Reading a nanobody interface on a transport-associated OB domain

The target is a transport-associated OB type 2 domain-containing protein from Paenibacillus, possibly just one domain of it.

Target sequence: MKIKLLELRFLKQNKVNVTFSSDLGIGFGYWNSSNHVKEGMEVEVELDIPGTLCFGKDIVESMDEEPKLYISMDKVNLIGRVEQIEYDNIIAVRLGHSILLIEVDDPSMFEAGRWIKIQTNELQITDFMF

The site spans several strands and loops, mixing acidic side chains with hydrophobic ones. The binder is a 125-residue nanobody that reaches it through its three variable loops (CDR1, CDR2 and CDR3) and part of its framework.

Starting binder sequence: QVQLVESGGGSVQAGGSLRLSCAASGTPGFRTLMGWFRQAPGKEREGVAALFVFEGITYYADSVKGRFTVSLDNAKNTVYLQMNSLKPEDTALYYCAARFRLLNVTPESAVKDYWGQGTQVTVSA

Predicted complex (target, then binder):
């Protein structure tokens, strides 16, 4: 996913939180790389959400059937389509041209082709090391 | 734990071809990114080619675009770098790198990068 860094927040223990724009909208997350970050920088990244997510808590069915990123209530909202139920409780979620792999507690709550909304404040952003 | 083993390096004359392989042992999760990097003596390591595994998108450094091709054989858990029209400037130690989405992890990090030991490529004029 190609993003543009809009704002950087330098936190304790050398953690960096960034606000970014993309073709899907605006989000924020933790910069998971040792590379230099600058406001206005355009970079190819992978998005990840650590931990185990729960349908009905972290994830709901989406009324919107198009990929979106937006901020609401101090959380990032990601709307995507379930592309595949993988093994080991992993769901592949299509976000435009990108795939987000999420771990879920109950994969039986998901079905390929359905639209979901994921809500998190723990989004991780890892740059492509080029 | 994962080990990445590169092979297929060697010496070749300019204009020649080589095919590098990178076999992975062990899978701590889902492989999401495979990359090839190189380092010549006295120079910084640079990215050469990468594959976003689930998206099926490839990326190449400008210096190798049109000459090098990255590909994946999922059945063999092996990534290839086909290097054509080799130049003396391509002489370097070539490293394979892989990124895995880890399973059942704490919030600290969802991904981890692994590196091979490198395979030497030498292109003589």
């Amino acid at each position: 996913m190609k993003i543009k860094l809009l704002e950087l927040r330098f936190l304790k223990q050398n953690k960096v939180n960034v606000t970014f724009s993309s073709d899907l909208g605006i989000g924020f997350g933790y910069w998971n790389s040792s590379n230099h970050v600058k406001e206005g920088m355009e970079v190819e990244v992978e998005l990840d959400i650590p931990g185990t997510l729960c349908f009905g808590k972290d994830i709901v069915e989406s009324m919107d059937e198009e990929p979106k990123l937006y901020i609401s209530m101090d959380k990032v909202n990601l709307i995507g389509r379930v592309e595949q139920i993988e093994y080991d409780n992993i769901i592949a979620v299509r976000l435009g041209h990108s795939i987000l792999l999420i771990e879920v507690d109950d994969p039986s709550m998901f079905e390929a082709g359905r639209w979901i909304k994921i809500q998190t404040n723990e989004l991780q952003i890892t740059d492509f090391m080029f | 734990q994962v080990q990445l083993v590169e092979s297929g390096g060697g010496s070749v004359q300019a204009g020649g071809s080589l095919r590098l392989s990178c076999a992975a042992s062990g899978t701590p999760g889902f492989r999401t990114l495979m990359g090839w990097f190189r380092q010549a003596p006295g120079k910084e390591r640079e990215g050469v080619a990468a594959l976003f595994v689930f998206e099926g998108i490839t990326y190449y450094a400008d210096s190798v675009k049109g000459r090098f091709t990255v590909s994946l054989d999922n059945a063999k858990n092996t990534v290839y770098l086909q290097m054509n029209s080799l130049k003396p400037e391509d002489t370097a130690l070539y490293y394979c790198a892989a990124r895995f989405r880890l399973l059942n992890v704490t919030p600290e990090s969802a991904v981890k990068d692994y590196w091979g030991q490198g395979t030497q490529v030498t292109v003589s004029a």

Numbering is sequential along each chain and follows no antibody scheme. All structures and binding outcomes here are computer predictions, not measurements. Each variant is built on the current lead and compared with it.

1. What happens when CDR3 receives N104H and A110V together? Result: computed binding goes up, and this variant becomes the current lead. His104 keeps the backbone hydrogen bond to target Glu103 and adds another through its side chain. Val110, like the alanine, rests against target Asp48 and Pro50 and bonds through its backbone to Gln124. The extra bond or the fuller nonpolar side chain could explain the gain, but neither is tested alone.

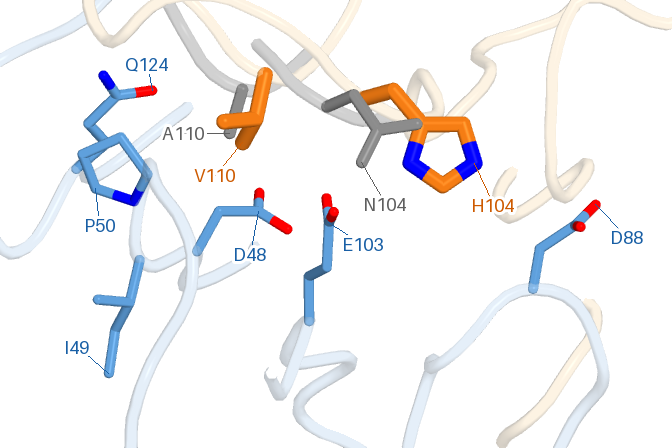
N104H and A110V near target Asp48, Pro50, Glu103 and Gln124, with old side chains gray, new ones orange and target residues blue. Here and below, any dashes link polar atoms that lie close in one sampled model; the text goes by what most predictions agree on, which may be fewer bonds.

2. How does the CDR3 pair R99L and V110S fare? Result: it is predicted to bind more weakly. Leu99 touches target Thr126 and Phe130 but cannot make the arginine's salt bridge to Glu46 or hydrogen bond to the Asp127 backbone. Ser110 gains a hydrogen bond to target Asp48 and loses the one to Gln124. Either change could be responsible.

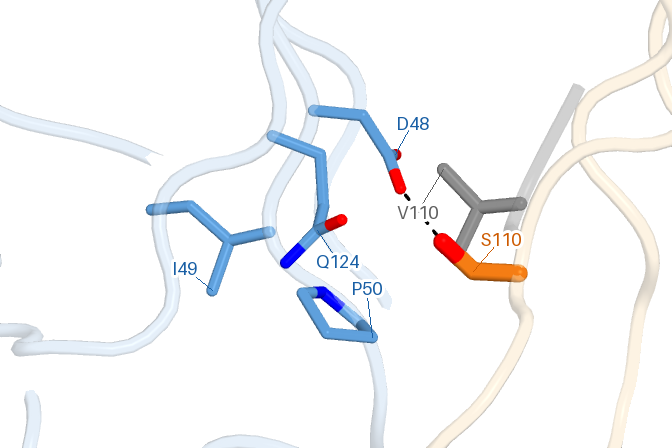
V110S beside target Asp48, Pro50 and Gln124.

3. Does K112S, further along CDR3, matter? Result: it is predicted to be harmless, with no gain. Neither lysine nor serine holds a steady contact with the target, which probably explains why dropping this charge matters so little.

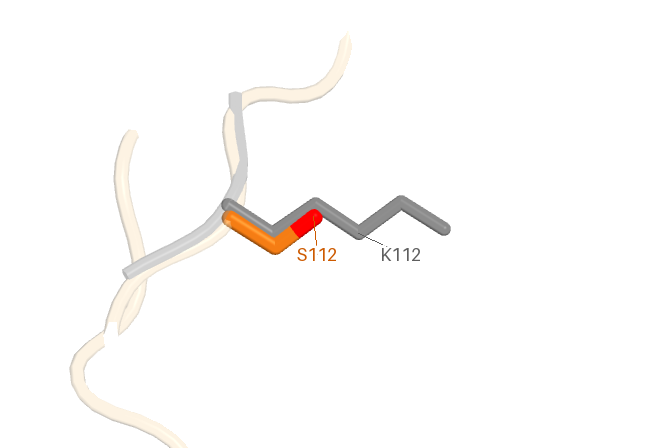
K112S, with no target residue close enough to be drawn.

4. What does Y59H do in CDR2? Result: computed binding stays about level. Tyr59 lies against target Phe128, whereas His59 meets Phe130. One ring contact seems to substitute for another.

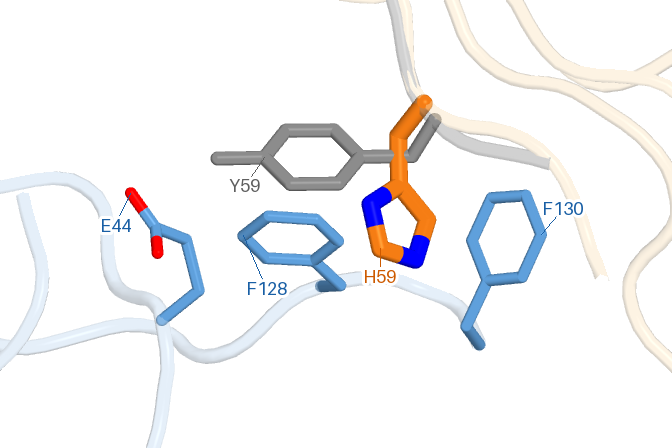
Y59H with target Glu44, Phe128 and Phe130.

5. What follows from F30M in CDR1 with S109L in CDR3? Result: the pair is expected to hurt. Met30 reaches the same target residues as the phenylalanine: Glu86, Tyr87, Ile90 and Leu101. Leu109 gives up the serine's hydrogen bond to target Asn32, and binder Thr32 and Val110 each lose a hydrogen bond too. A flexible chain may fill the patch less well than a flat ring, though this variant cannot separate the two changes.

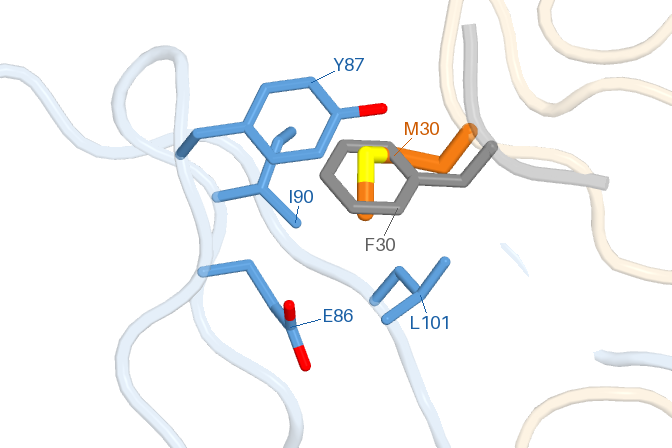
F30M among target Glu86, Tyr87, Ile90 and Leu101.

6. How does F30Y compare at that CDR1 position? Result: the score rates it about equal. Tyr30 keeps a ring against target Glu86, Ile90 and Leu101, and its hydroxyl bonds to the Tyr87 backbone. A new hydrogen bond need not bring a gain, perhaps because the hydroxyl must shed water to form it.

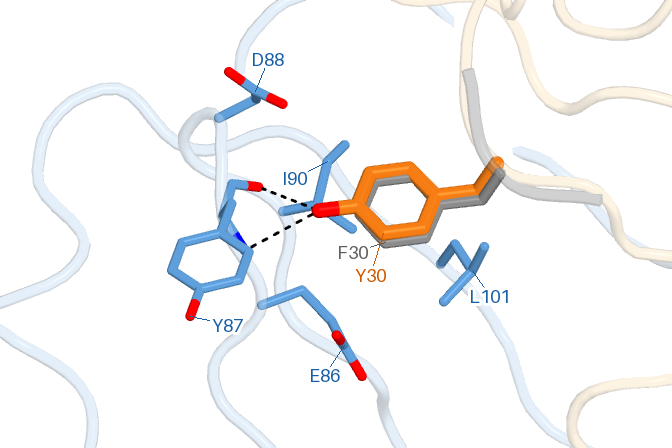
F30Y with target Glu86, Tyr87, Ile90 and Leu101.

7. What is the effect of F52E in CDR2? Result: it is predicted to be harmful. Phe52 contacts target Glu44 and Phe128, while Glu52 retains only Phe128. Binder Ala50 also loses its contacts with target Phe128 and Phe130. Placing an acid near Glu44 probably causes repulsion, and a new salt bridge from binder Glu55 to target Arg94 does not compensate.

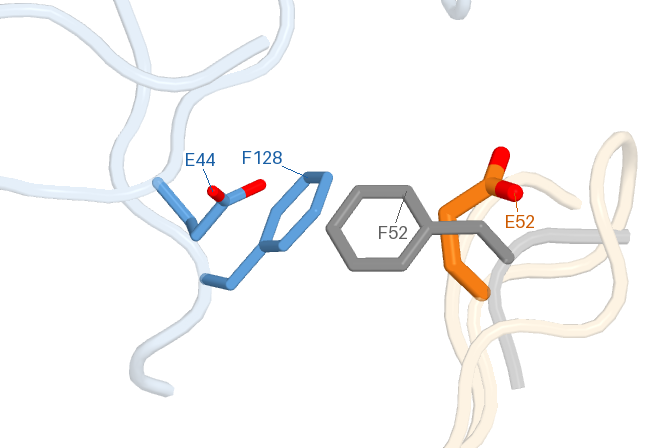
F52E near target Glu44 and Phe128.

8. What about S109H alone in CDR3? Result: computed binding hardly moves. The serine's hydrogen bond to target Asn32 disappears, as does binder Val110's bond to target Gln124. Both look dispensable, which hints that Met30 is the costlier change in variant 5.

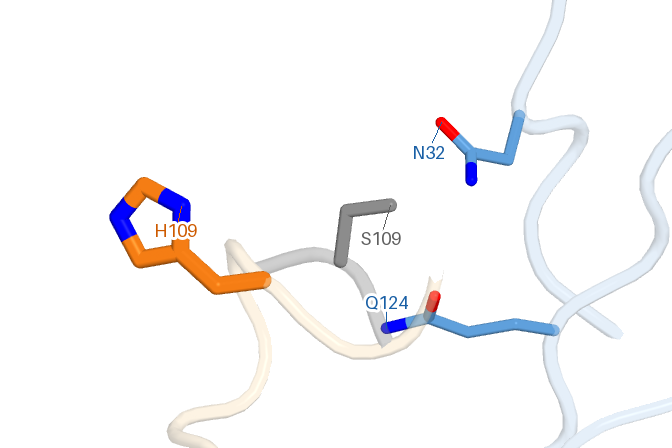
S109H near target Asn32 and Gln124.

9. How do F30S in CDR1 and D113N in CDR3 fare together? Result: the variant is far inferior by the score. The model cannot place it reliably, so its contacts are unknown. In the current lead, Phe30 covers the patch around target Ile90 and Leu101, and Asp113 touches target Met129. Losing the large ring is a plausible cause, but D113N may contribute.

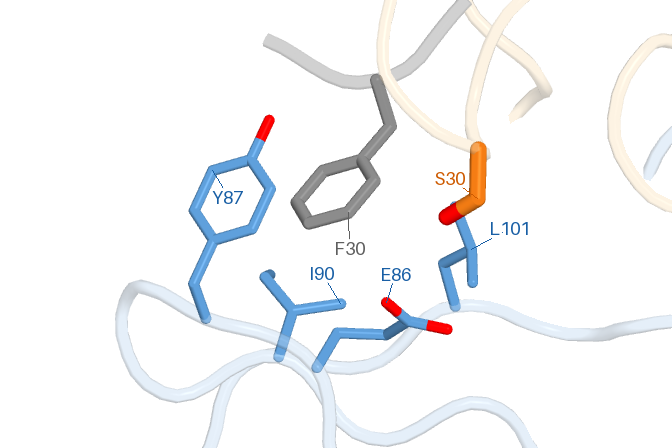
F30S laid onto the earlier design's pose, with target Glu86, Tyr87, Ile90 and Leu101.

10. What does R99S do by itself in CDR3? Result: computed binding goes down. Arg99 reaches target Glu46, Thr126 and the Asp127 backbone, whereas the short serine makes no lasting contact. Binder Val111 also loses touch with target Thr126. With leucine in variant 2 also faring poorly, the position appears to favor arginine's long reach and hydrogen-bond donors.

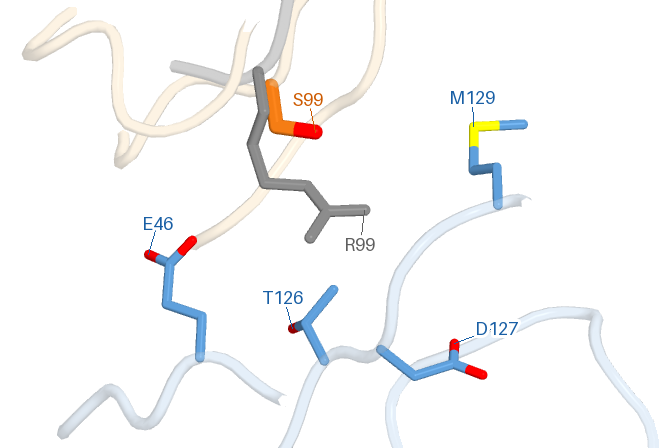
R99S with target Glu46, Thr126, Asp127 and Met129.

11. What happens with F52R in CDR2? Result: it is predicted to bind more tightly and becomes the current lead. Arg52 preserves the contact with target Phe128, forms a salt bridge with Glu44 and hydrogen-bonds to Ser98. Since glutamate here is predicted to hurt, charge matching is the likely explanation. Binder Leu33 and Ala97 now meet target Phe130, while binder Arg99 loses its salt bridge to target Glu46, so that bridge seems not to be essential.

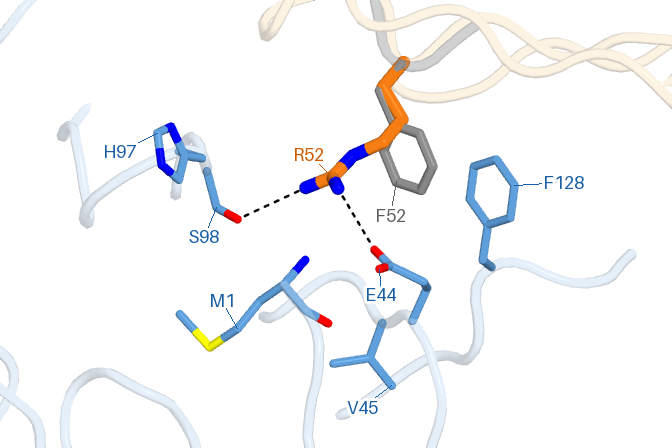
F52R with target Glu44, Ser98 and Phe128.

12. What does S109P do to CDR3? Result: it is expected neither to help nor to hurt. Proline simply leans on target Asn32 where serine forms a hydrogen bond. Binder Arg99 and Pro107 each lose a bond as well, at little apparent cost.

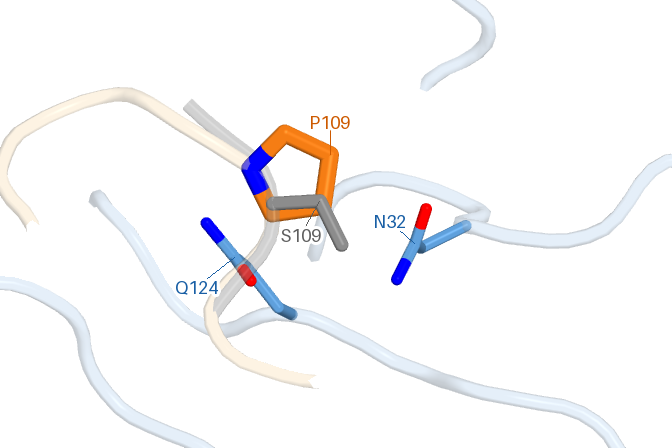
S109P beside target Asn32 and Gln124.

13. How does T32H in CDR1 combine with R99L in CDR3? Result: computed binding drops sharply, and no trustworthy arrangement of the complex emerges. In the current lead, Thr32 hydrogen-bonds to target Glu46, and Arg99 bonds to the backbone of target Asp127 and Met129. Leucine cannot supply those side-chain bonds, and histidine may crowd the threonine's space, but their separate effects are unknown.

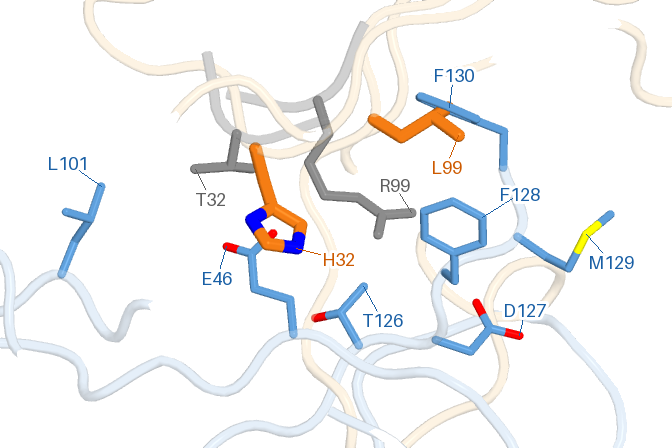
T32H and R99L laid onto the earlier design's pose, with target Glu46, Asp127, Met129 and Phe130.

14. Does F100Y in CDR3 make a difference? Result: the variant scores about the same. Neither ring engages the target steadily, so the added hydroxyl has no evident partner there. Binder Arg99 loses its bond to target Met129 without a clear penalty.

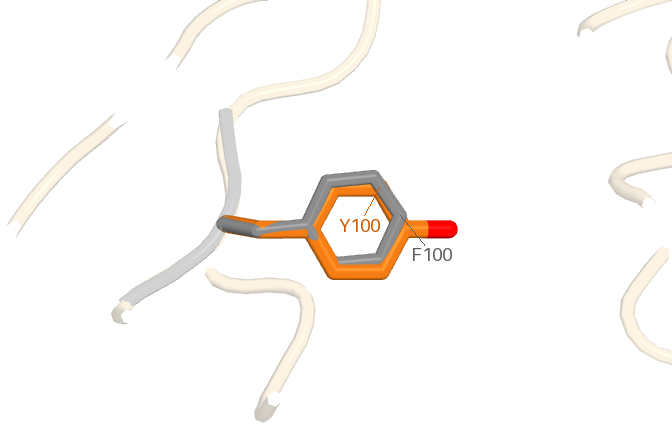
F100Y, with no target residue near enough to show.

15. What comes of P107D in CDR3? Result: it is predicted to be harmless. The proline's backbone hydrogen bond to target Gln124 goes, and aspartate finds no steady replacement. That bond apparently contributes little.

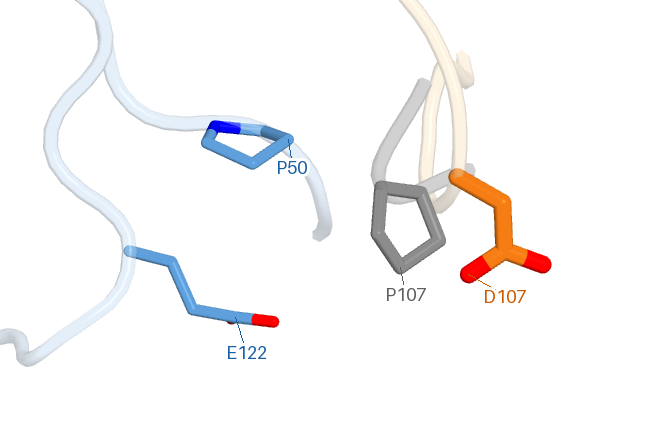
P107D near target Pro50 and Glu122.

16. How does L103K fare in CDR3? Result: computed binding is essentially unchanged. Leu103 touches target Asp88 and Ile90, while lysine forms a salt bridge with Asp88 and lets go of Ile90. The charge pairing may only repay the lost hydrophobic contact.

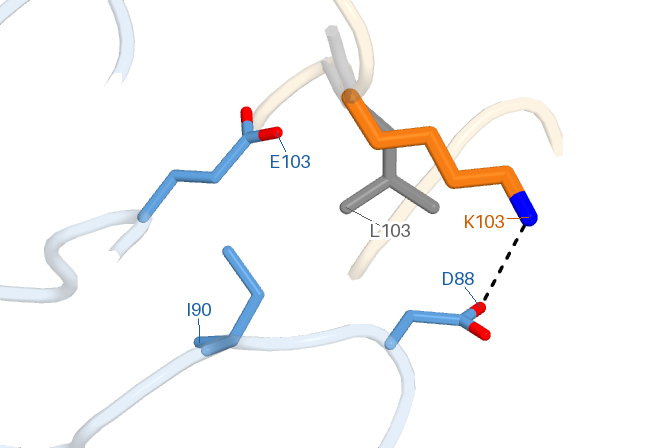
L103K with target Asp88, Ile90 and Glu103.

17. What does V111K do in CDR3? Result: it is about even with the current lead by the score. Lys111 trades the valine's contact with target Thr126 for salt bridges to Glu46 and Asp48, and binder Arg99 regains its bridge to target Glu46. Binder His104 and Pro107, however, lose backbone hydrogen bonds. These losses, and the cost of stripping water from charges, may cancel the benefit.

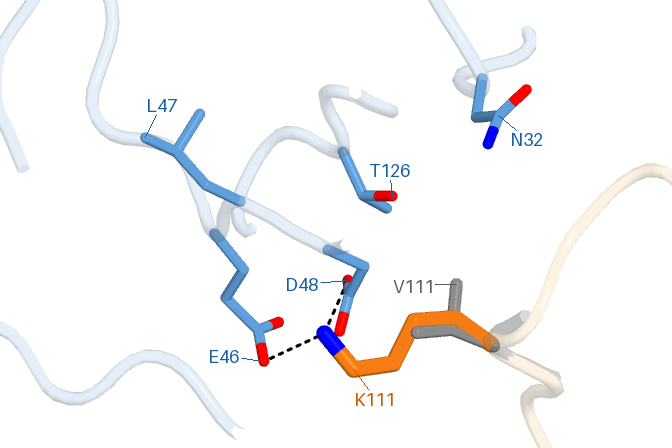
V111K with target Glu46, Asp48 and Thr126.

The best design overall is variant 11, which carries F52R, N104H and A110V and is predicted to bind more tightly than the start.

Final binder sequence: QVQLVESGGGSVQAGGSLRLSCAASGTPGFRTLMGWFRQAPGKEREGVAALRVFEGITYYADSVKGRFTVSLDNAKNTVYLQMNSLKPEDTALYYCAARFRLLHVTPESVVKDYWGQGTQVTVSA

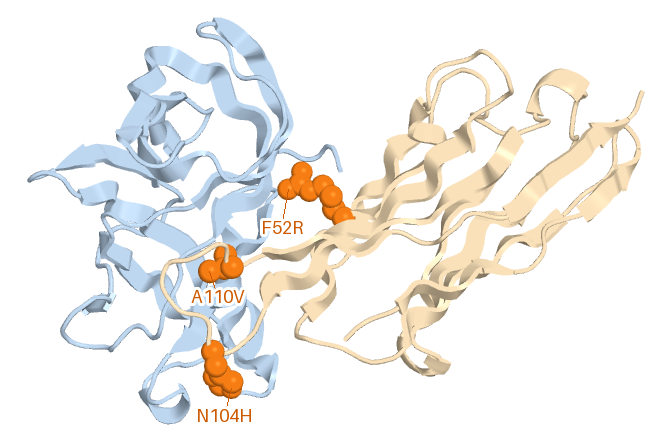
The whole final complex, with the target pale blue, the binder pale orange and side chains that differ from the start as orange spheres.

What does this target want from a binder? The predictions favor arginine at binder position 52, pairing with target Glu44, and at 99, reaching the target backbone at Asp127 and Met129. They favor an aromatic ring, phenylalanine or tyrosine, at binder position 30 over target Ile90 and Leu101. His104 and Val110 are favored as a pair, facing target Glu103 and Pro50 respectively. The modelled interface also rests on binder Leu33, Phe37 and Trp115 around target Phe130, Phe54 against target Ile99 and Leu101, and Arg101 beside target Glu103, although none of these binder positions is varied.

The predictions argue against an acid at binder position 52 and against serine at 99. Leucine at 99, methionine or serine at 30, and histidine at 32 also warrant caution, though each appears only alongside another change. Binder positions 59, 100, 103, 107, 109, 111 and 112 tolerate the single changes tried. Despite the acidic surface, added positive charge is expected to help only selectively: it does at 52, where the neighboring hydrophobic contact survives, but not at 103 or 111, where an existing contact is traded away.